# Mutating a minibinder against a Pasteurellaceae DUF1176 protein

The target was a DUF1176 domain-containing protein from Pasteurellaceae.

Target sequence: MENPSAFLKKRNSHSPVLEQIDKPIVNIPKFHTDREQIFKFDSPTGQRLLKLLKSIGGIDGGCSRLSEDDEYNFFSVYELSEGKKLVEAACELFAYNDWILSVVMNHDLTKIEQEVSTVGEYNGYEGKGIISSKMKGRGLGDCWSIRKAAWNGKVFEPILNTDTGMCRGFVGGAWNMPTYVADINYLP

Starting minibinder sequence: DDDDDDDDDDDLDDFMALFDNEDFLDILHEKIMEKLSKNGDFKMMKQFDNRFSELMFVIRQARKTKNPQFKIKLAKKAKDMLKDFLEKVEEAFQ

Structure prediction before any mutation:
């Protein structure tokens, strides 16, 4: 079961609920380090990343924050398995949510292999092969949506989609309505 | 040389702990936007919205980063940004 979301949706698109007898599983390869590297935009690595990323993401064909020259403009770079790296930067900032540009790149940071950008509060890479977002619908915090994806050695694939439903004034939302769930398994 | 080291104290940890729950700040932002909208002050609404969005990004990144020195740098910046934001709110609503 190496492609759990596709398996579930293909098999059961019109059937009665065949409750999760065989939940999809994403196998996460062993990571050798938790290292986070920070590169300022004016560093040599930062300048190369800016050139590669300037037309990806954003509302108008590029992230507006990649044009900013503030001391809090930076790239975060994380090690993945198989020599891949994850690069993150601010794309667009909103009052209750941030759009974080996130891309999987080759070891040398010269080629983009996947875009896995997120929108939410406290969103992006969590470490240990997980990217997540919790998108806040409004300032009261009474509606939100949660998305998670797991690293499978080549791409991040979805493992959780859920929403709280309508904005009814209950902090944390009125209920959870998952539309997709998969398990994760960390390989030795 | 400078006294920046005094701002690296437990005071920054206490400051950042106030943001373990952002909901109160988000509610404050909504009330500010509501008041400015009633006054028709859309230029100031944009200015406060931009300032708030940048502040919250810095707070969120300070909480997220695992680099201790970078965390301190961002927390200091967030503290200064919040002070400036509150001063601007006071000026606008005297």
């Amino acid at each position: 079961m190496e492609n759990p979301s596709a398996f579930l949706k293909k098999r059961n698109s019109h059937s009665p609920v065949l409750e999760q007898i065989d939940k999809p599983i994403v196998n996460i390869p062993k990571f050798h380090t938790d290292r986070e590297q920070i590169f300022k935009f004016d560093s040599p690595t930062g300048q190369r990343l800016l050139k590669l990323l300037k037309s990806i993401g954003g509302i108008d064909g590029g992230c507006s924050r990649l044009s900013e020259d503030d001391e809090y403009n930076f790239f975060s770079v994380y090690e993945l398995s198989e020599g891949k790296k994850l690069v993150e930067a601010a794309c667009e900032l909103f009052a209750y949510n941030d759009w974080i540009l996130s891309v999987v790149m080759n070891h040398d940071l010269t080629k983009i292999e996947q875009e896995v950008s997120t929108v939410g509060e406290y969103n992006g890479y969590e470490g240990k092969g997980i990217i997540s977002s919790k998108m806040k619908g409004r300032g009261l915090g009474d509606c939100w949506s949660i998305r998670k994806a797991a690293w499978n050695g080549k791409v991040f694939e979805p493992i959780l989609n859920t929403d709280t439903g309508m904005c009814r004034g209950f902090v944390g939302g009125a209920w959870n309505m998952p539309t997709y769930v998969a398990d994760i398994n960390y390989l030795p | 040389d400078d006294d920046d080291d005094d701002d690296d104290d437990d005071d920054l940890d206490d400051f950042m702990a106030l943001f373990d729950n952002e909901d109160f700040l988000d509610i404050l932002h909504e009330k500010i936007m509501e008041k400015l909208s009633k006054n028709g002050d859309f230029k100031m609404m944009k200015q406060f919205d931009n300032r708030f969005s940048e502040l919250m990004f810095v707070i969120r990144q300070a909480r997220k980063t695992k680099n201790p020195q970078f965390k301190i740098k961002l927390a200091k910046k967030a503290k200064d940004m919040l002070k400036d934001f509150l001063e601007k709110v006071e000026e606008a609503f005297q």

Every structure and every effect on binding described here came from computation rather than experiment.

## 1. N67R

The binder mutation N67R greatly reduced predicted binding relative to the starting design, the first parent. N67 lay in the loop between helices 3 and 4, just grazing target E36 and I38. Arginine might seem a natural partner for that glutamate, yet the mutant could not be placed reliably on the target. The faint original contacts did not explain so large a loss, and the parent was kept.

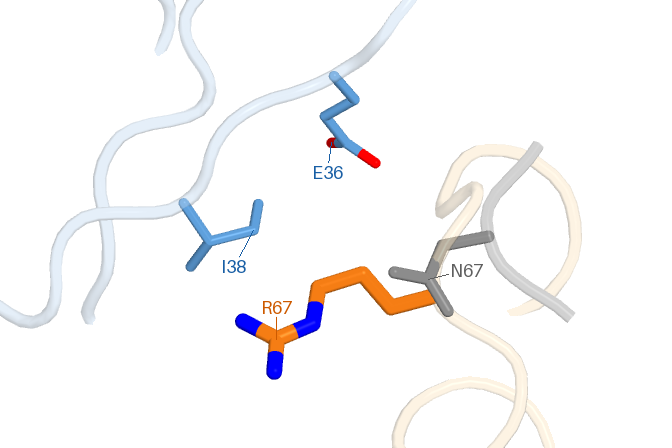
N67R beside target E36 and I38, with the old side chain in gray, the new one in orange and target residues in blue. Dashes in these pictures mark polar contacts in a single prediction; the text follows the consensus of the predictions, so the two can differ.

## 2. K64Q

With K64Q, predicted affinity fell sharply. In the parent, this helix 3 lysine formed a salt bridge with target E88 and a hydrogen bond to the backbone of target N123. The mutant had no dependable binding orientation. Glutamine can donate hydrogen bonds but is shorter and uncharged, so the charge or reach of lysine probably mattered.

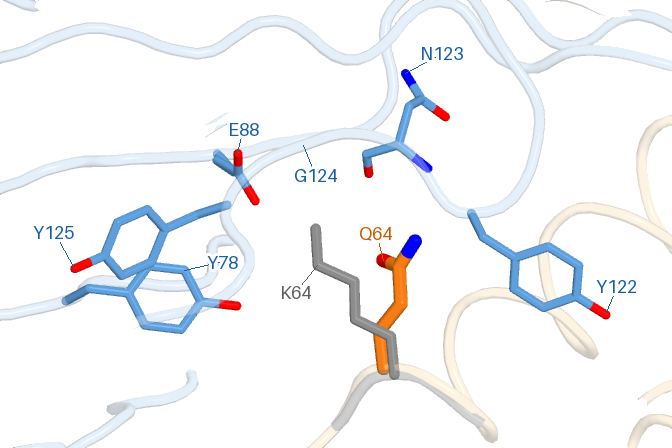
K64Q overlaid on the parent's pose, near target E88, N123 and Y125.

## 3. E22A+F52L+T65V

The mutant E22A+F52L+T65V scored below the parent. On helix 2, A22 gave up the glutamate's hydrogen bond and packing with target Y122, while on helix 3, L52 lost the phenylalanine's contact with target A95. In the loop, V65 traded a hydrogen bond to target E36 for nonpolar contact with target I38 and F74.

Binder K66 and L74 also gained packing against target E36 and Y72, respectively. The new contacts apparently did not make up for the old, though no single mutation could be blamed.

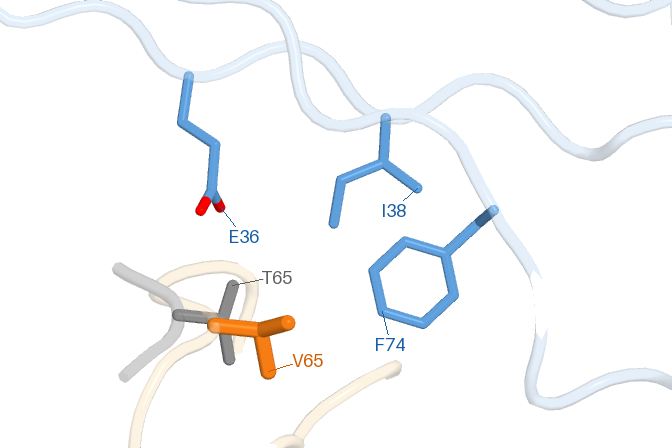
T65V with target E36, I38 and F74.

## 4. R60N+Q61F+M81I

R60N+Q61F+M81I brought a large predicted loss. From helix 3, R60 had formed a salt bridge with target D98, hydrogen-bonded to the backbone of target A95 and lain against target E121 and Y122. Its neighbor Q61 had rested on target F74, whereas M81 on helix 4 had only brushed target Y72.

No trustworthy complex emerged for the mutant. Removing the well-connected arginine was a plausible cause, but the other mutations may have contributed.

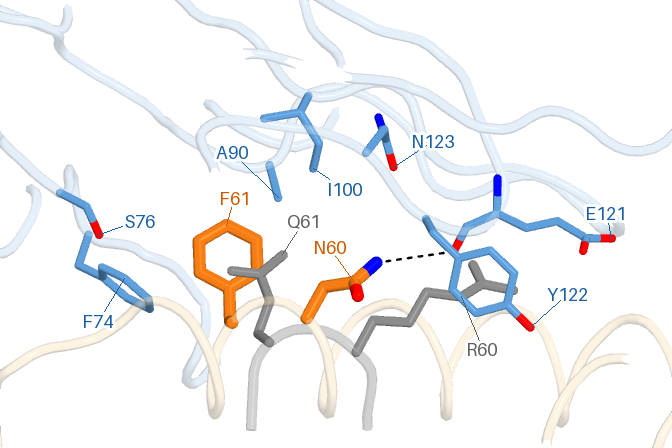
R60N and Q61F among target F74, I100, E121 and Y122.

## 5. E22T+E30D+F57Y

Predicted binding was essentially unchanged by E22T+E30D+F57Y. Binder T22 lost contact with target Y122, while D30, also on helix 2, made a hydrogen bond to target Y96, which E30 had scarcely reached. On helix 3, Y57 preserved the phenylalanine's contacts with target A90, L93 and D98 and added one with target Y72.

Gains and losses may have cancelled out. The parent stayed, but position 57 appeared able to accept another aromatic ring.

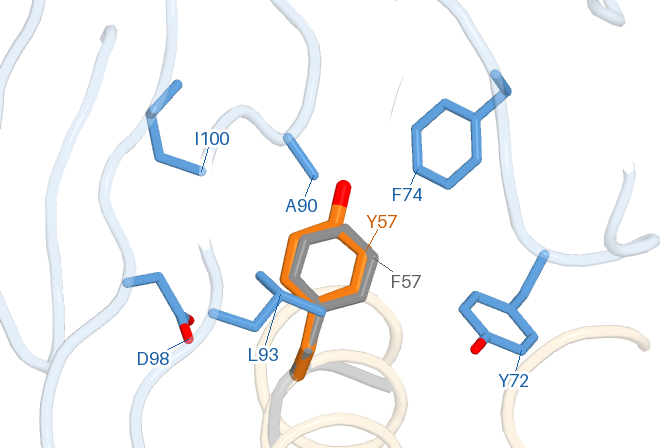
F57Y surrounded by target Y72, A90, L93 and D98.

## 6. D26V+F57D+Q61A

The combination D26V+F57D+Q61A was predicted to be severely damaging. On helix 2, D26 had touched target Y96 and paired with target K136, although it also sat near the like-charged target E121. Binder F57 and Q61 had supplied packing along helix 3.

The mutant's position on the target was uncertain. An aspartate at 57 would put a small, charged group against nonpolar target A90 and L93 and beside acidic D98, a likely penalty that this triple mutant did not isolate.

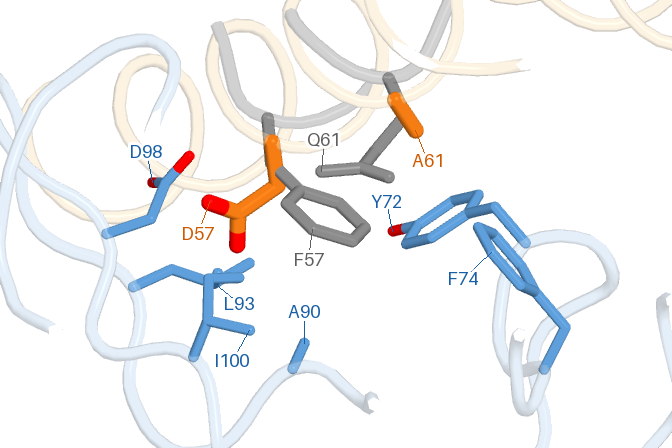
F57D and Q61A overlaid on the parent's pose, with target F74, A90, L93 and D98.

## 7. S53L

S53L scored far below the parent. This helix 3 serine had nestled against target L93 and F94 and hydrogen-bonded to the backbone of target F94 and A95. Leucine touched all of these residues but made neither bond.

The disturbance spread: binder F52 lost contact with target A95, and both the hydrogen bond from binder E54 and the packing of binder V58 against target Y72 disappeared. Despite some new contacts, including a salt bridge from binder K73 to target E71, leucine seemed too bulky to let the helix sit as before.

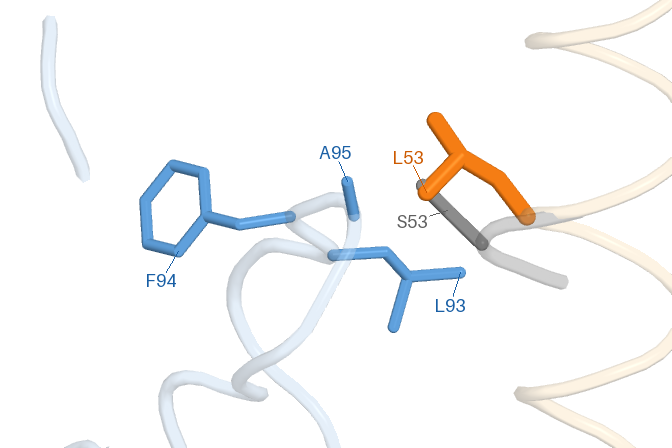
S53L against target L93, F94 and A95.

## 8. D23L+R60M+R63N

Predicted affinity dropped steeply with D23L+R60M+R63N. D23 on helix 2 had no persistent target partner, but on helix 3, R60 had paired with target D98, and R63 had leaned on and hydrogen-bonded to target Y122. The mutant yielded no convincing bound arrangement. Methionine retains much of arginine's length without its charge, so lost polar interactions were a reasonable, unproven explanation.

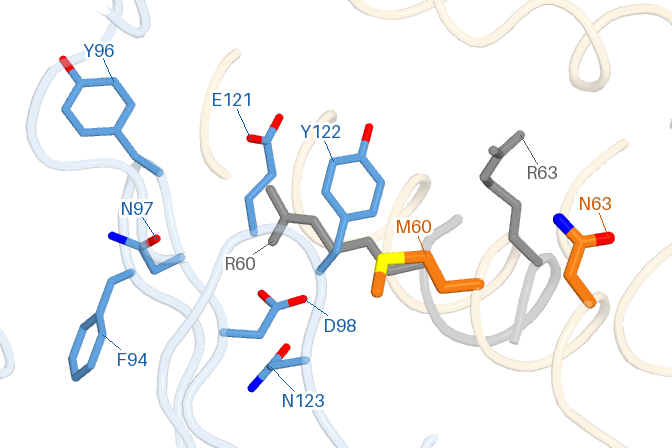
R60M and R63N near target D98, E121 and Y122.

## 9. M81W

The single mutation M81W strongly reduced predicted binding. The helix 4 methionine had made only glancing contact with target Y72, and tryptophan found no stable contact at all. Meanwhile, binder E54 lost its hydrogen bond to target Y72, as it had with S53L. The large ring may have unsettled this edge of the interface while adding nothing to it.

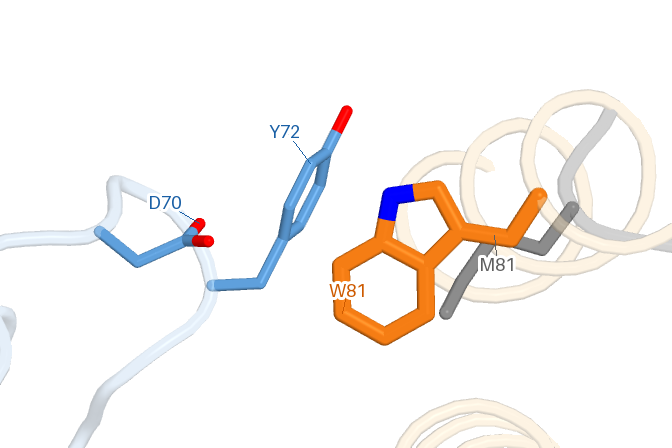
M81W with target D70 and Y72.

## 10. E30Y+R60W+T65P

A heavy predicted loss followed E30Y+R60W+T65P. Binder E30 had skimmed target Y96, G139 and L140, but the tyrosine's contacts could not be judged because the modelled complex was unreliable. Tryptophan at 60 could not reproduce the salt bridge to target D98, and proline at 65 lacked the hydroxyl suited to bonding with target E36. Every replacement of R60 had fared badly, though always alongside other mutations.

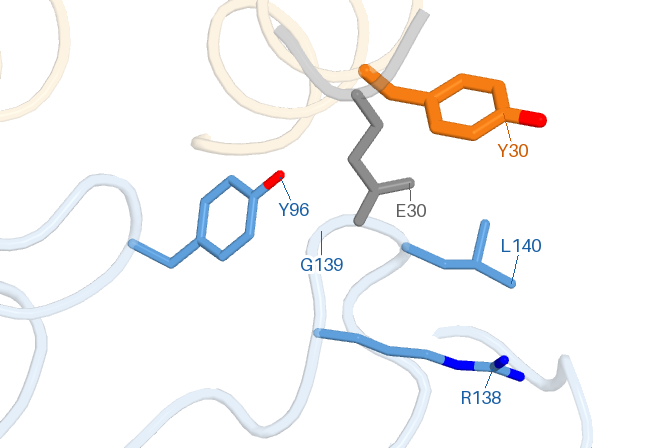
E30Y overlaid on the parent's pose, near target Y96, G139 and L140.

## 11. F57L

On its own, F57L was predicted to be highly damaging. Phenylalanine had covered target A90, L93 and D98, and with leucine the binder no longer settled into a credible position. Since leucine is also hydrophobic, this site seemed to need more than a greasy side chain, probably the breadth of an aromatic ring.

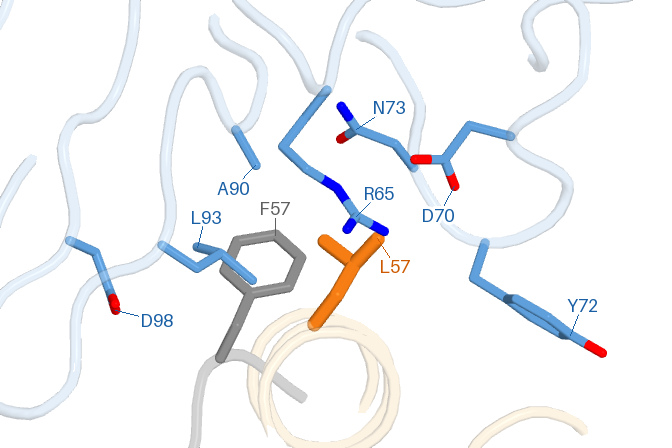
F57L among target Y72, A90, L93 and D98.

## 12. F57W

F57W improved predicted binding. Tryptophan retained the contacts with target A90, L93 and D98, extended to target I100 and hydrogen-bonded to the backbone of target Y72. Elsewhere, binder H29 gained contact with target A95, and binder E22 lost its hydrogen bond to target Y122.

The indole ring offers both a wider face and an NH donor, which likely suited a largely nonpolar site with a backbone carbonyl at its rim. This mutant became the parent.

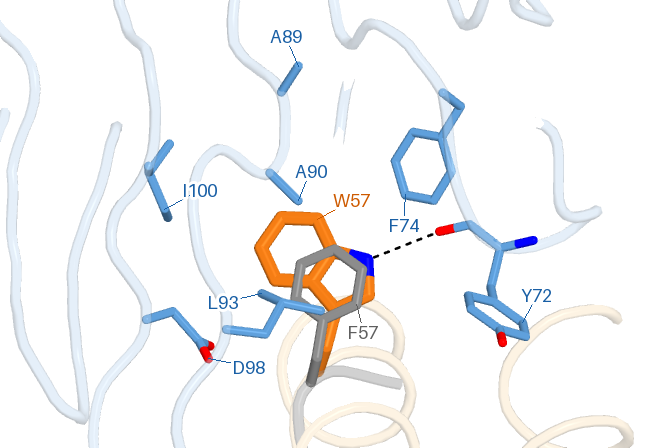
F57W among target Y72, A90, L93, D98 and I100.

## 13. D26K+E30N+N67L

When D26K+E30N+N67L was added to the new parent, predicted affinity rose. Binder K26 still lay against target Y96, and although the aspartate's salt bridge to target K136 was gone, a like-charge encounter with target E121 became a salt bridge. N30 maintained the hydrogen bond to target Y96 that E30 made in this parent.

In the loop, L67 settled against target E36 and I38, suggesting that a nonpolar side chain fitted there better than arginine had. Binder E22 also regained target Y122 and binder F52 reached target Y96, while H29 let go of target A95. The credit could not be divided, and all three mutations were carried forward with F57W.

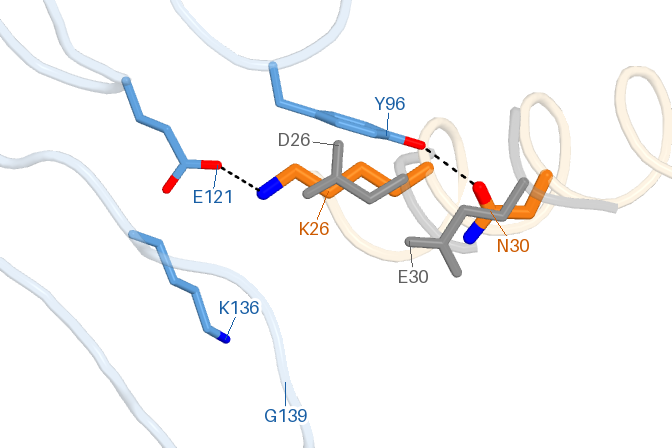
D26K and E30N with target Y96, E121 and K136.

## 14. K38E+S53A+Q69E

K38E+S53A+Q69E was predicted to be tolerated, scoring about level with the parent. Binder positions 38 on helix 2 and 69 on helix 4 had no lasting target contact before or after. A53 stayed against target L93 and F94 without the serine's hydrogen bonds to the backbone.

Set beside S53L, this suggested that small size mattered more at 53 than the hydroxyl did, although the other mutations could have masked a cost. The parent was retained.

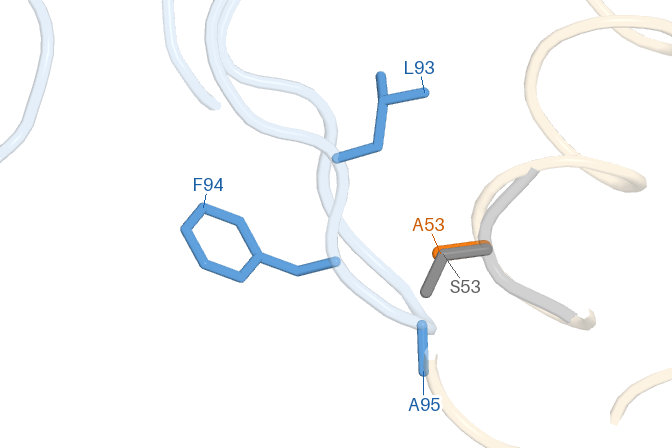
S53A against target L93, F94 and A95.

## 15. V58R+T65H+F70L

The mutant V58R+T65H+F70L scored far below the parent. V58 on helix 3 had rested against target Y72, T65 in the loop had bonded to target E36, and F70 on helix 4 had covered target I38 and F74. No well-defined complex was predicted. Introducing a long, charged residue at one packing site while shrinking another may have been responsible, but the individual effects were not resolved.

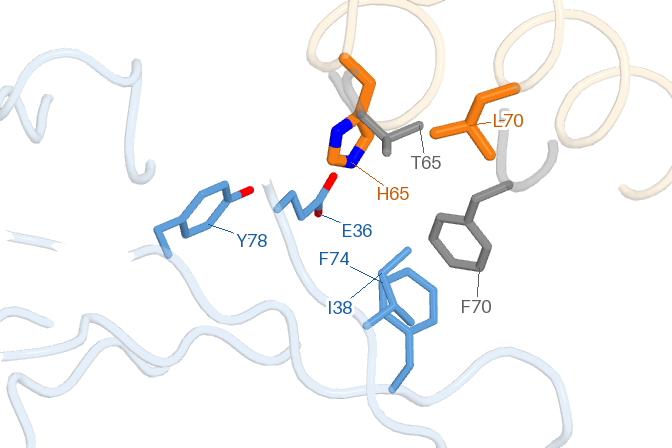
T65H and F70L near target E36, I38 and F74.

## The final design and what the predictions favor

The best design was mutant 13, which carried D26K+E30N+F57W+N67L relative to the start. It scored above the starting design, and its interface was modelled with confidence.

Final sequence: DDDDDDDDDDDLDDFMALFDNEDFLKILHNKIMEKLSKNGDFKMMKQFDNRFSELMWVIRQARKTKLPQFKIKLAKKAKDMLKDFLEKVEEAFQ

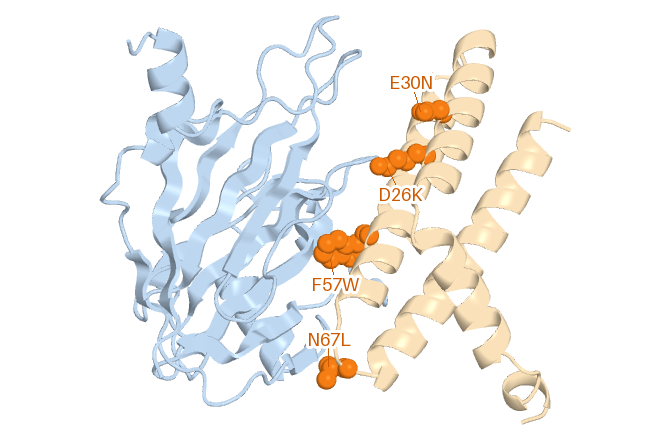
The whole final complex, with the target in pale blue, the binder in pale orange and side chains that differ from the start as orange spheres.

Binder helix 3 carried the center of the interface. The predictions favored a large aromatic at 57, with tryptophan the best of those tried, lying across target A90, L93 and I100 and bonding to the backbone of target Y72. They also favored a small residue at 53, lysine at 64 opposite target E88 and, on less direct evidence, arginine at 60 opposite target D98.

On the flanks, the preferred combination placed a positive charge at binder 26 near target E121, a hydrogen-bonding side chain at 30 near target Y96, and leucine at 67 against target I38. It preserved binder E54 and V58 against target Y72, T65 bonded to target E36, and F70 over target I38 and F74.

The predictions argued against leucine at binder 53 or 57, glutamine at 64, arginine at 67 and tryptophan at 81, and against combinations that removed R60 or put a charge at 57 or 58.